# Side-chain replacements in a minibinder against a mycobacterial methyltransferase

The target is a class I SAM-dependent methyltransferase from Mycobacterium, possibly a single domain of it.

Target sequence: MTAPFDRAATLTKNLKLEKQGLEIGPLHKPIVPKKGTGVLYADHLPTDKLRDKYRNSERVSNDHIQDVDIVVGPSGLRDAVGSRRFHYVVASHVIEHVPNPLGWFNEIHGFMEPGGILSLAIPDKRY

Starting minibinder sequence: MEYILKIQPGKNNRAEIILRDPSGEVKSAEFTVKIFLDEKGEYVMDLRKANGHSATVRSSDVDVMQKLMERLQELLNN

The predicted pose of the binder on its target:
């Protein structure tokens, strides 16, 4: 098998996409689309404020900014998700902005289903 | 270039780091992850490969993300 490397396919491999899952910070380029999946989208700002923030951005197409399902406040991600549990958590280029990455990992562990998968894309800033 | 890190938290704490360089070549490593609080209440992340190579990241490290990326690179190369 010699399939080429596919970033989105690698991030989503083995995820139970039809089940309830979480994508953190999809903005205008979600890894997991809503159609055919159980994904919920999380961000620190509600949809209208995100669209305002990126109103003049040429990089971020405002019309493609996804609706935010879960707004994460000062009490963190665990409090924002409440009693919900997720079969997958996807985050692309998010962890590098998190003040306490190890605490962030621990928080996510607390709301994942058994056998769930956390899948992250992290930029390599060394080059 | 970017890393893809996949973690299955819970019973086995299995994890995989994947790196695709600009030429399209892919490197990967599998390891186990343990995250816990030490006696000072600080987070510790232990990474361990089946070959015995191990690495540690602490929330008290000066630049935790840089340390994490260095440790992940070590796992890819060892």
């Amino acid at each position: 098998m010699t399939a080429p490397f596919d970033r989105a396919a690698t991030l989503t491999k083995n995820l139970k996409l039809e089940k309830q899952g979480l994508e953190i910070g999809p903005l205008h380029k979600p890894i997991v689309p809503k159609k055919g999946t159980g994904v919920l989208y999380a961000d620190h700002l509600p949809t209208d404020k995100l669209r305002d923030k990126y109103r003049n951005s040429e990089r971020v197409s405002n019309d493609h900014i996804q609706d935010v399902d879960i707004v994460v406040g000062p009490s963190g991600l665990r409090d924002a998700v409440g009693s919900r549990r997720f079969h997958y958590v996807v985050a692309s280029h998010v962890i590098e902005h998190v003040p306490n990455p190890l605490g962030w990992f621990n928080e996510i562990h607390g709301f994942m289903e058994p056998g769930g998968i956390l899948s992250l894309a992290i930029p390599d800033k060394r080059y | 270039m970017e890393y893809i890190l996949k973690i299955q938290p819970g019973k086995n704490n299995r994890a995989e780091i994947i790196l695709r360089d600009p030429s399209g070549e892919v490197k990967s490593a599998e390891f186990t992850v343990k995250i816990f609080l030490d006696e000072k209440g600080e987070y510790v992340m232990d990474l361990r490969k089946a070959n015995g190579h191990s690495a540690t990241v602490r929330s008290s490290d000066v630049d935790v993300m840089q340390k994490l990326m260095e440790r992940l690179q070590e796992l890819l190369n060892n």

All structures and changes in binding described here come from computation, and none has been measured.

## The binder's second strand and helix

Introducing I18V into the binder lowers its predicted affinity for the target. Ile18, on the binder's second strand, only grazes the target's Phe5 and Thr10, and valine, one carbon shorter, keeps no steady contact. The hydrogen bond from the binder's Tyr3 to the target's Arg126 also disappears. So marginal a contact at position 18 does not readily explain the drop. The starting design remains the baseline.

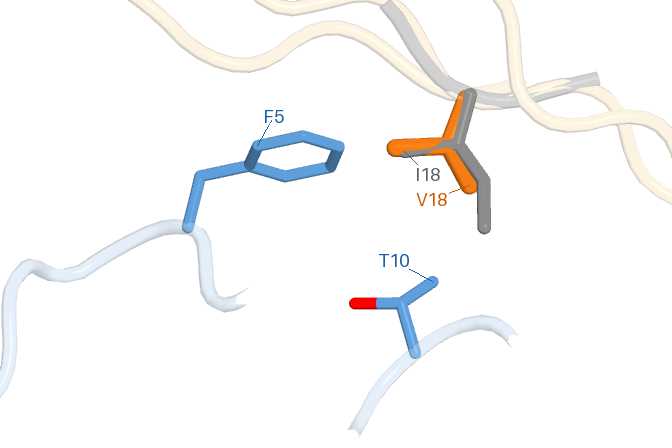
I18V beside the target's Phe5 and Thr10, with the old side chain in gray, the new one in orange and target residues in blue. Throughout, dashed lines are the polar contacts of just the one model drawn; the text counts only contacts that most of the models share.

The L68A variant is expected to bind the target less avidly than the baseline. Leu68 extends from the binder's helix to pack against the target's Phe105, which alanine cannot reach. The binder's Leu5 and Val57 also lose their packing on the target's Leu120 and Leu102, respectively, although its Ile4 gains contact with Arg7. The small side chain probably leaves a gap in a hydrophobic cluster, and Leu68 stays.

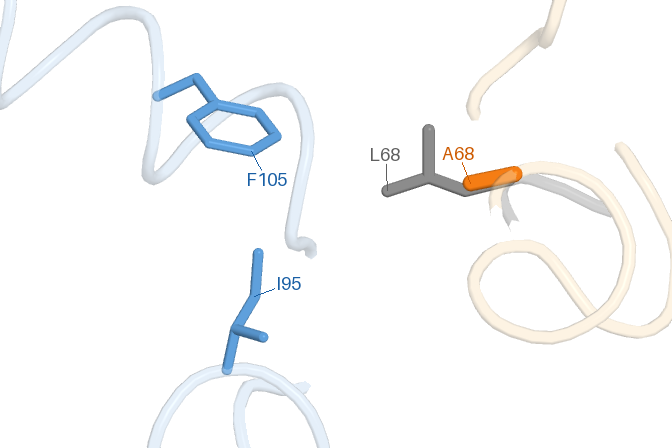
L68A with the target's Ile95 and Phe105.

## Around the target's Asn100 and Arg7

S59E leaves the design a stronger binder in the prediction. Ser59 sits in a binder loop, just brushing the target's Asn100 and Leu102. The longer glutamate packs against Asn100 and hydrogen-bonds to it. This added reach plausibly accounts for the gain, which comes despite the loss of a hydrogen bond between the binder's Gln73 and the target's Arg126. S59E enters the baseline.

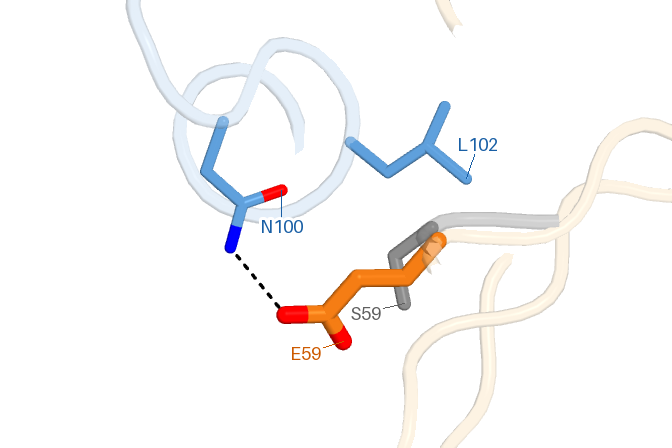
S59E with the target's Asn100 and Leu102.

The next step examines E2Q, and predicted binding to the target is diminished by it. Glu2, on the binder's first strand, packs on the target's Arg7, forms a salt bridge with it and hydrogen-bonds to His93. Glutamine is similar in size but uncharged, and retains only the Arg7 packing. Elsewhere, the binder's Ile4 gains contact with the target's Ala121, while its Met65 loses Glu96. Giving up the polar interactions with nothing to replace them at this position is the likely cost. Glu2 is retained.

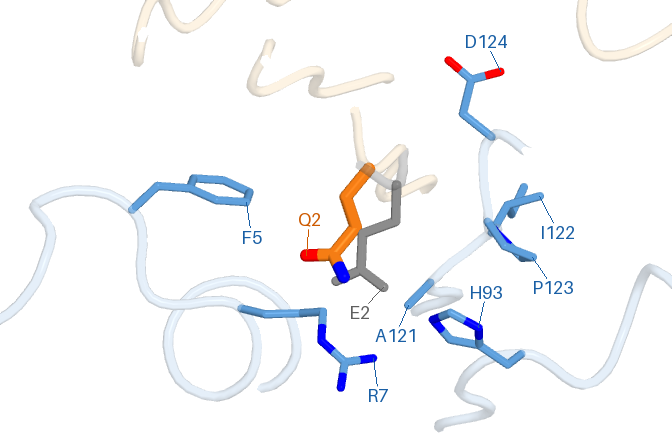
E2Q among target residues including Arg7 and His93.

The binder carrying E59T is predicted to underperform the baseline in binding the target. Threonine gives up glutamate's hydrogen bond and packing with the target's Asn100, and only skims Asn100 and Leu102, as serine did. Both short hydroxyl side chains therefore seem unable to span the gap, though these variants do not separate the benefit of glutamate's length from that of its charge. Glu59 stays.

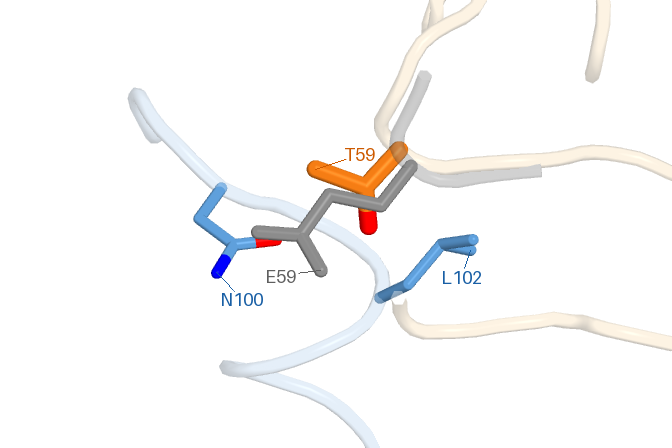
E59T with the target's Asn100 and Leu102.

## The hydrophobic face and the end of the first strand

Introducing V64L keeps the binder's predicted affinity about where it is. Val64, in the binder's helix, packs on the target's Pro101 and Leu102, and leucine covers the same residues. The binder's Met65 gains contact with the target's Ile122, to no evident benefit. This patch appears to accept either aliphatic side chain, and the baseline keeps valine.

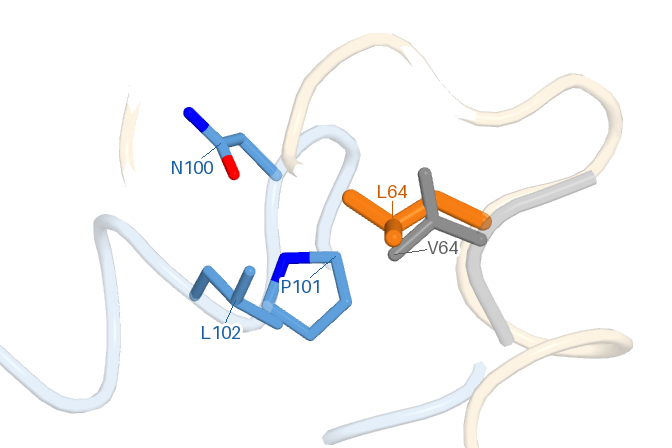
V64L with the target's Asn100, Pro101 and Leu102.

The P9Y variant is predicted to bind more avidly than the baseline. Pro9, at the end of the binder's first strand, packs on the target's His109 and Met112. Tyrosine keeps that packing, extends it to Leu118 and forms backbone hydrogen bonds with the target's Gly115 and Gly116. Unlike proline, it has a backbone NH to donate, so the gain may reflect longer strand pairing as well as the larger ring. The binder's Ile18 also settles onto the target's Phe5, and its Gln73 regains the hydrogen bond to Arg126. P9Y is carried forward.

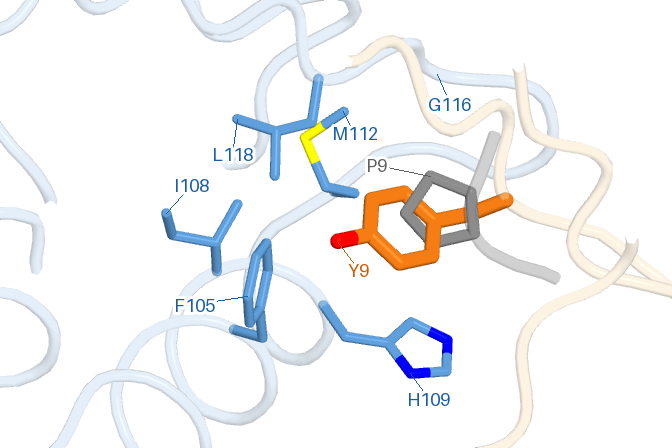
P9Y among target residues including His109, Met112, Gly116 and Leu118.

## The edges of the interface

N77S leaves the design an equally good binder by prediction. Position 77 lies near the end of the binder's helix, where neither asparagine nor serine makes steady contact with the target. The hydrogen bond from the binder's Gln73 to the target's Arg126 drops out again without apparent cost. The baseline is unchanged.

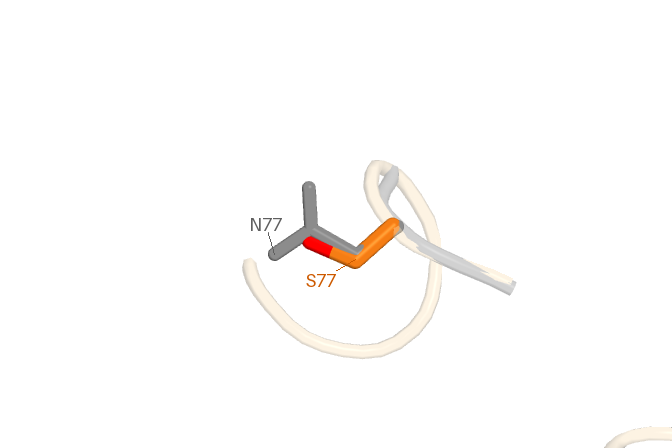
N77S, with no target residue close enough to be drawn.

Here D21N is examined, and modelled binding is essentially unaffected. The replacement removes a negative charge from the binder's second strand, at a position that does not engage the target with either side chain. The binder's Ile4 and Ile18 lose their packing on the target's Arg7 and Phe5, respectively, which suggests that these contacts are dispensable. Asp21 stays.

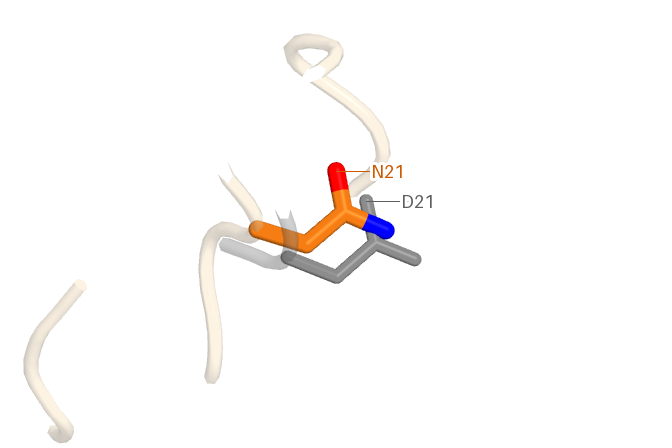
D21N, with no target residue near enough to appear.

The binder carrying I18L is expected to match the baseline. Ile18 now packs on the target's Phe5, whereas leucine, the same size but branched differently, leaves Phe5 and only brushes Thr10. This is another sign that packing from position 18 onto Phe5 contributes little. The replacement is not adopted.

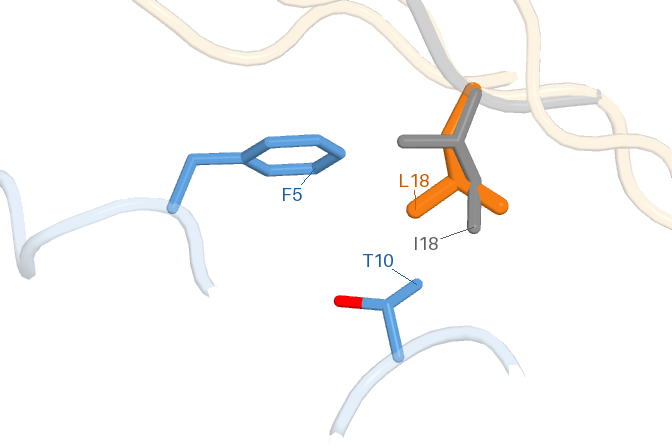
I18L with the target's Phe5 and Thr10.

Introducing Q73E preserves the binder's predicted affinity. Gln73, in the binder's helix, packs on the target's Arg126 and hydrogen-bonds to it, and glutamate makes a salt bridge instead. The binder's Met1 gains packing on the target's Asp124, while its Ile18 loses Phe5. The charges are complementary, but a salt bridge can gain little once the cost of shedding water is paid, which may be the case here. The baseline keeps Gln73.

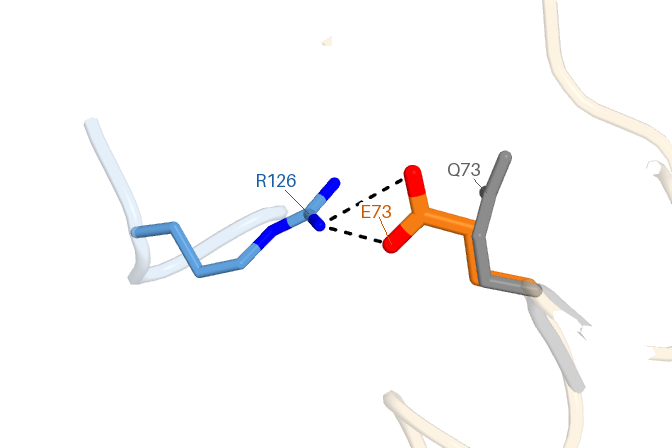
Q73E with the target's Arg126.

The Q73M variant is expected to bind about as well as the baseline. Methionine lacks the polar amide of glutamine and makes no steady contact with the target's Arg126 or any other target residue. Since a hydrogen bond, a salt bridge and no contact all give similar results, position 73 appears to contribute little. Gln73 again stays.

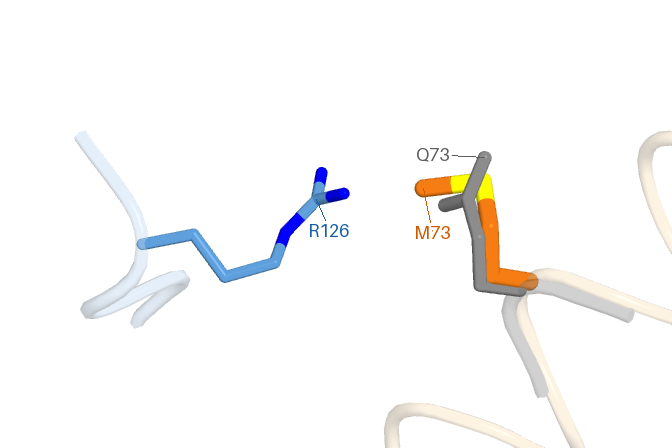
Q73M with the target's Arg126.

R58K leaves the design, as modelled, an equally good binder. Arg58, on the binder's fifth strand, makes only glancing contact with the target's Leu102, and lysine does the same while keeping the positive charge. The intermittent hydrogen bond between the binder's Gln73 and the target's Arg126 is absent once more. Arg58 is retained.

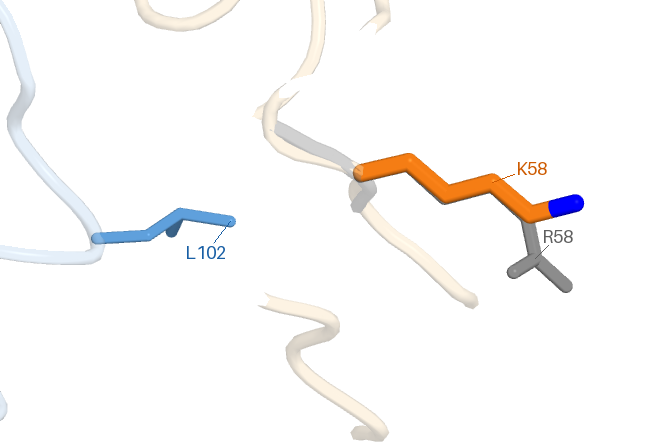
R58K with the target's Leu102.

## The binder's first and second strands

This step examines I18T, and predicted binding is enhanced by it. Ile18 packs on the target's Phe5, while the smaller, polar threonine has no steady target contact. The binder's Lys6, Pro22 and Ile35 gain packing on the target's Leu11, Asp124 and Asn106, respectively. Meanwhile, its Ile4 loses Arg7, its Val26 loses Phe5, and its Tyr43 no longer hydrogen-bonds to Asn106.

The benefit may come indirectly from a shift in how the binder sits. The contacts do not explain why threonine helps when the similarly shaped valine was unfavorable on an earlier baseline. I18T is carried forward.

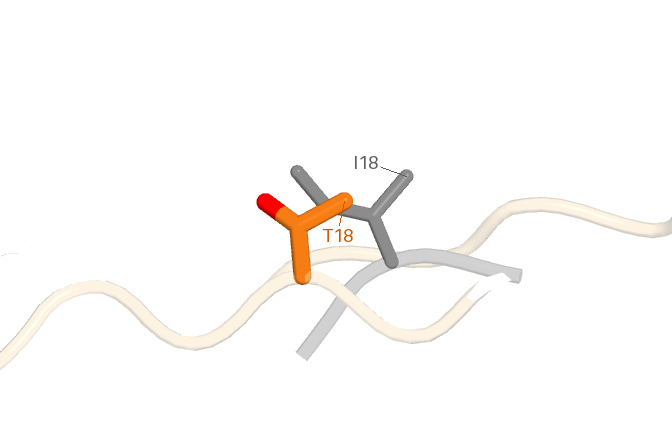
I18T, with the old binder laid onto the new pose and no target residue close enough to be drawn.

The binder carrying E2L is predicted to match the baseline in binding the target. Leucine gives up Glu2's salt bridge with the target's Arg7 and hydrogen bond to His93, but packs on both residues. The binder's Ile4 also gains contact with the target's Ala121, as it did with E2Q. Glutamine packed only on Arg7, so leucine's packing on His93 may be what compensates for the lost polar interactions, although the baselines differ. Glu2 stays.

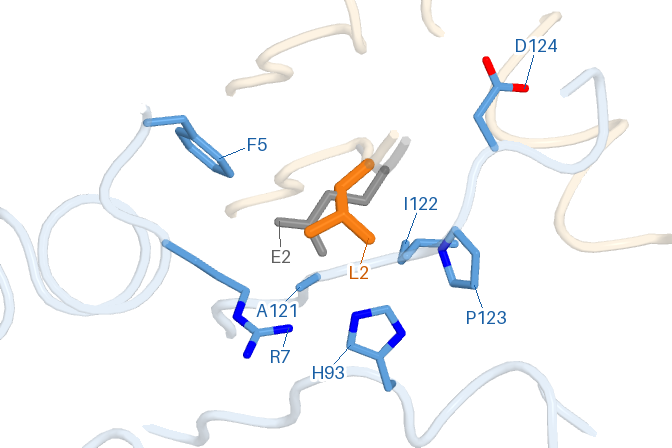
E2L among target residues including Arg7 and His93.

Introducing I7V leaves the binder's predicted affinity much the same. Ile7, on the binder's first strand, packs on the target's Phe105 and Leu118 and pairs with the Leu118 backbone. Valine loses the packing but keeps the backbone hydrogen bonding. The binder's Met45 gains contact with Phe105, perhaps making up some of the loss, while its Lys6 loses the target's Leu11. The baseline keeps Ile7.

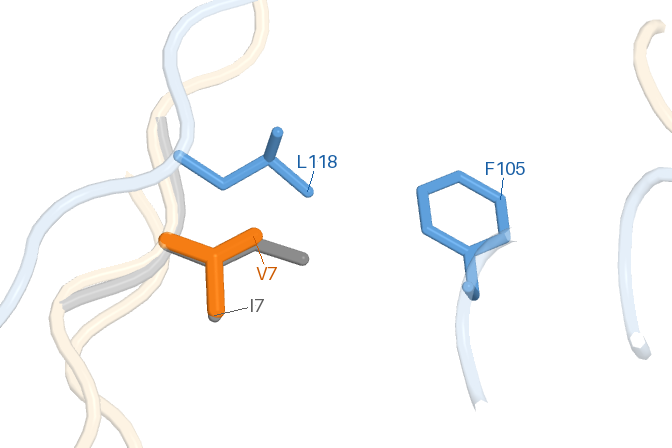
I7V with the target's Phe105 and Leu118.

## What the target wants from a binder

The best design overall carries P9Y/I18T/S59E. It is predicted to bind far better than the starting design, and its interface is modelled with confidence.

Final sequence: MEYILKIQYGKNNRAEITLRDPSGEVKSAEFTVKIFLDEKGEYVMDLRKANGHSATVRESDVDVMQKLMERLQELLNN

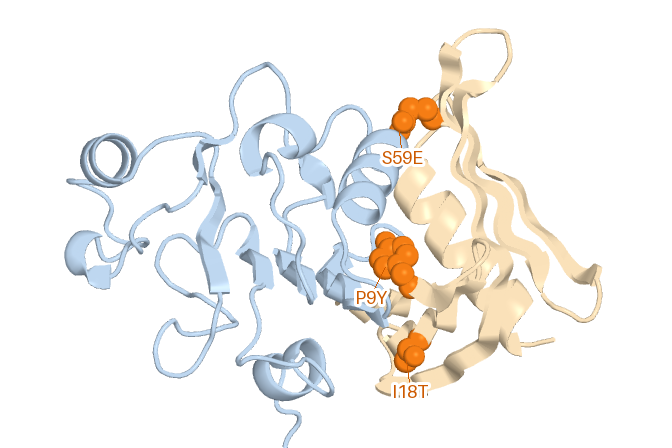
The whole final complex, with the target in pale blue, the binder in pale orange and the side chains that differ from the start as orange spheres.

The predictions favor a binder that pairs a strand with the target's own. Binder residues 1, 3, 5, 7 and 9 make backbone hydrogen bonds along the target from Asp124 to Gly115. At position 9, the predictions favor tyrosine over proline, probably because it extends this pairing while packing on the target's His109, Met112 and Leu118.

Beside that strand, the favored design covers the target's Pro101, Leu102, Phe105 and Ile122 with largely hydrophobic side chains, including the binder's Leu5, Ile7, Tyr43, Met45, Val64, Met65, Leu68 and Met69. Position 68 appears to need enough bulk to reach Phe105, whereas position 7 tolerates valine and position 64 tolerates leucine.

At binder position 59, the predictions favor glutamate, which in the final model packs on the target's Asn100 and Leu102 and hydrogen-bonds to the backbone of Leu102 and Gly103. Position 2 does best engaging both Arg7 and His93 of the target, through either glutamate's polar interactions or leucine's packing. Threonine is preferred at position 18 for reasons that remain unclear, and the replacements tried at 21, 58, 73 and 77 make little difference.

The choices to avoid, according to these predictions, are proline at binder position 9, alanine at 68, serine or threonine at 59, glutamine at 2 and, at least in the starting design, valine at 18.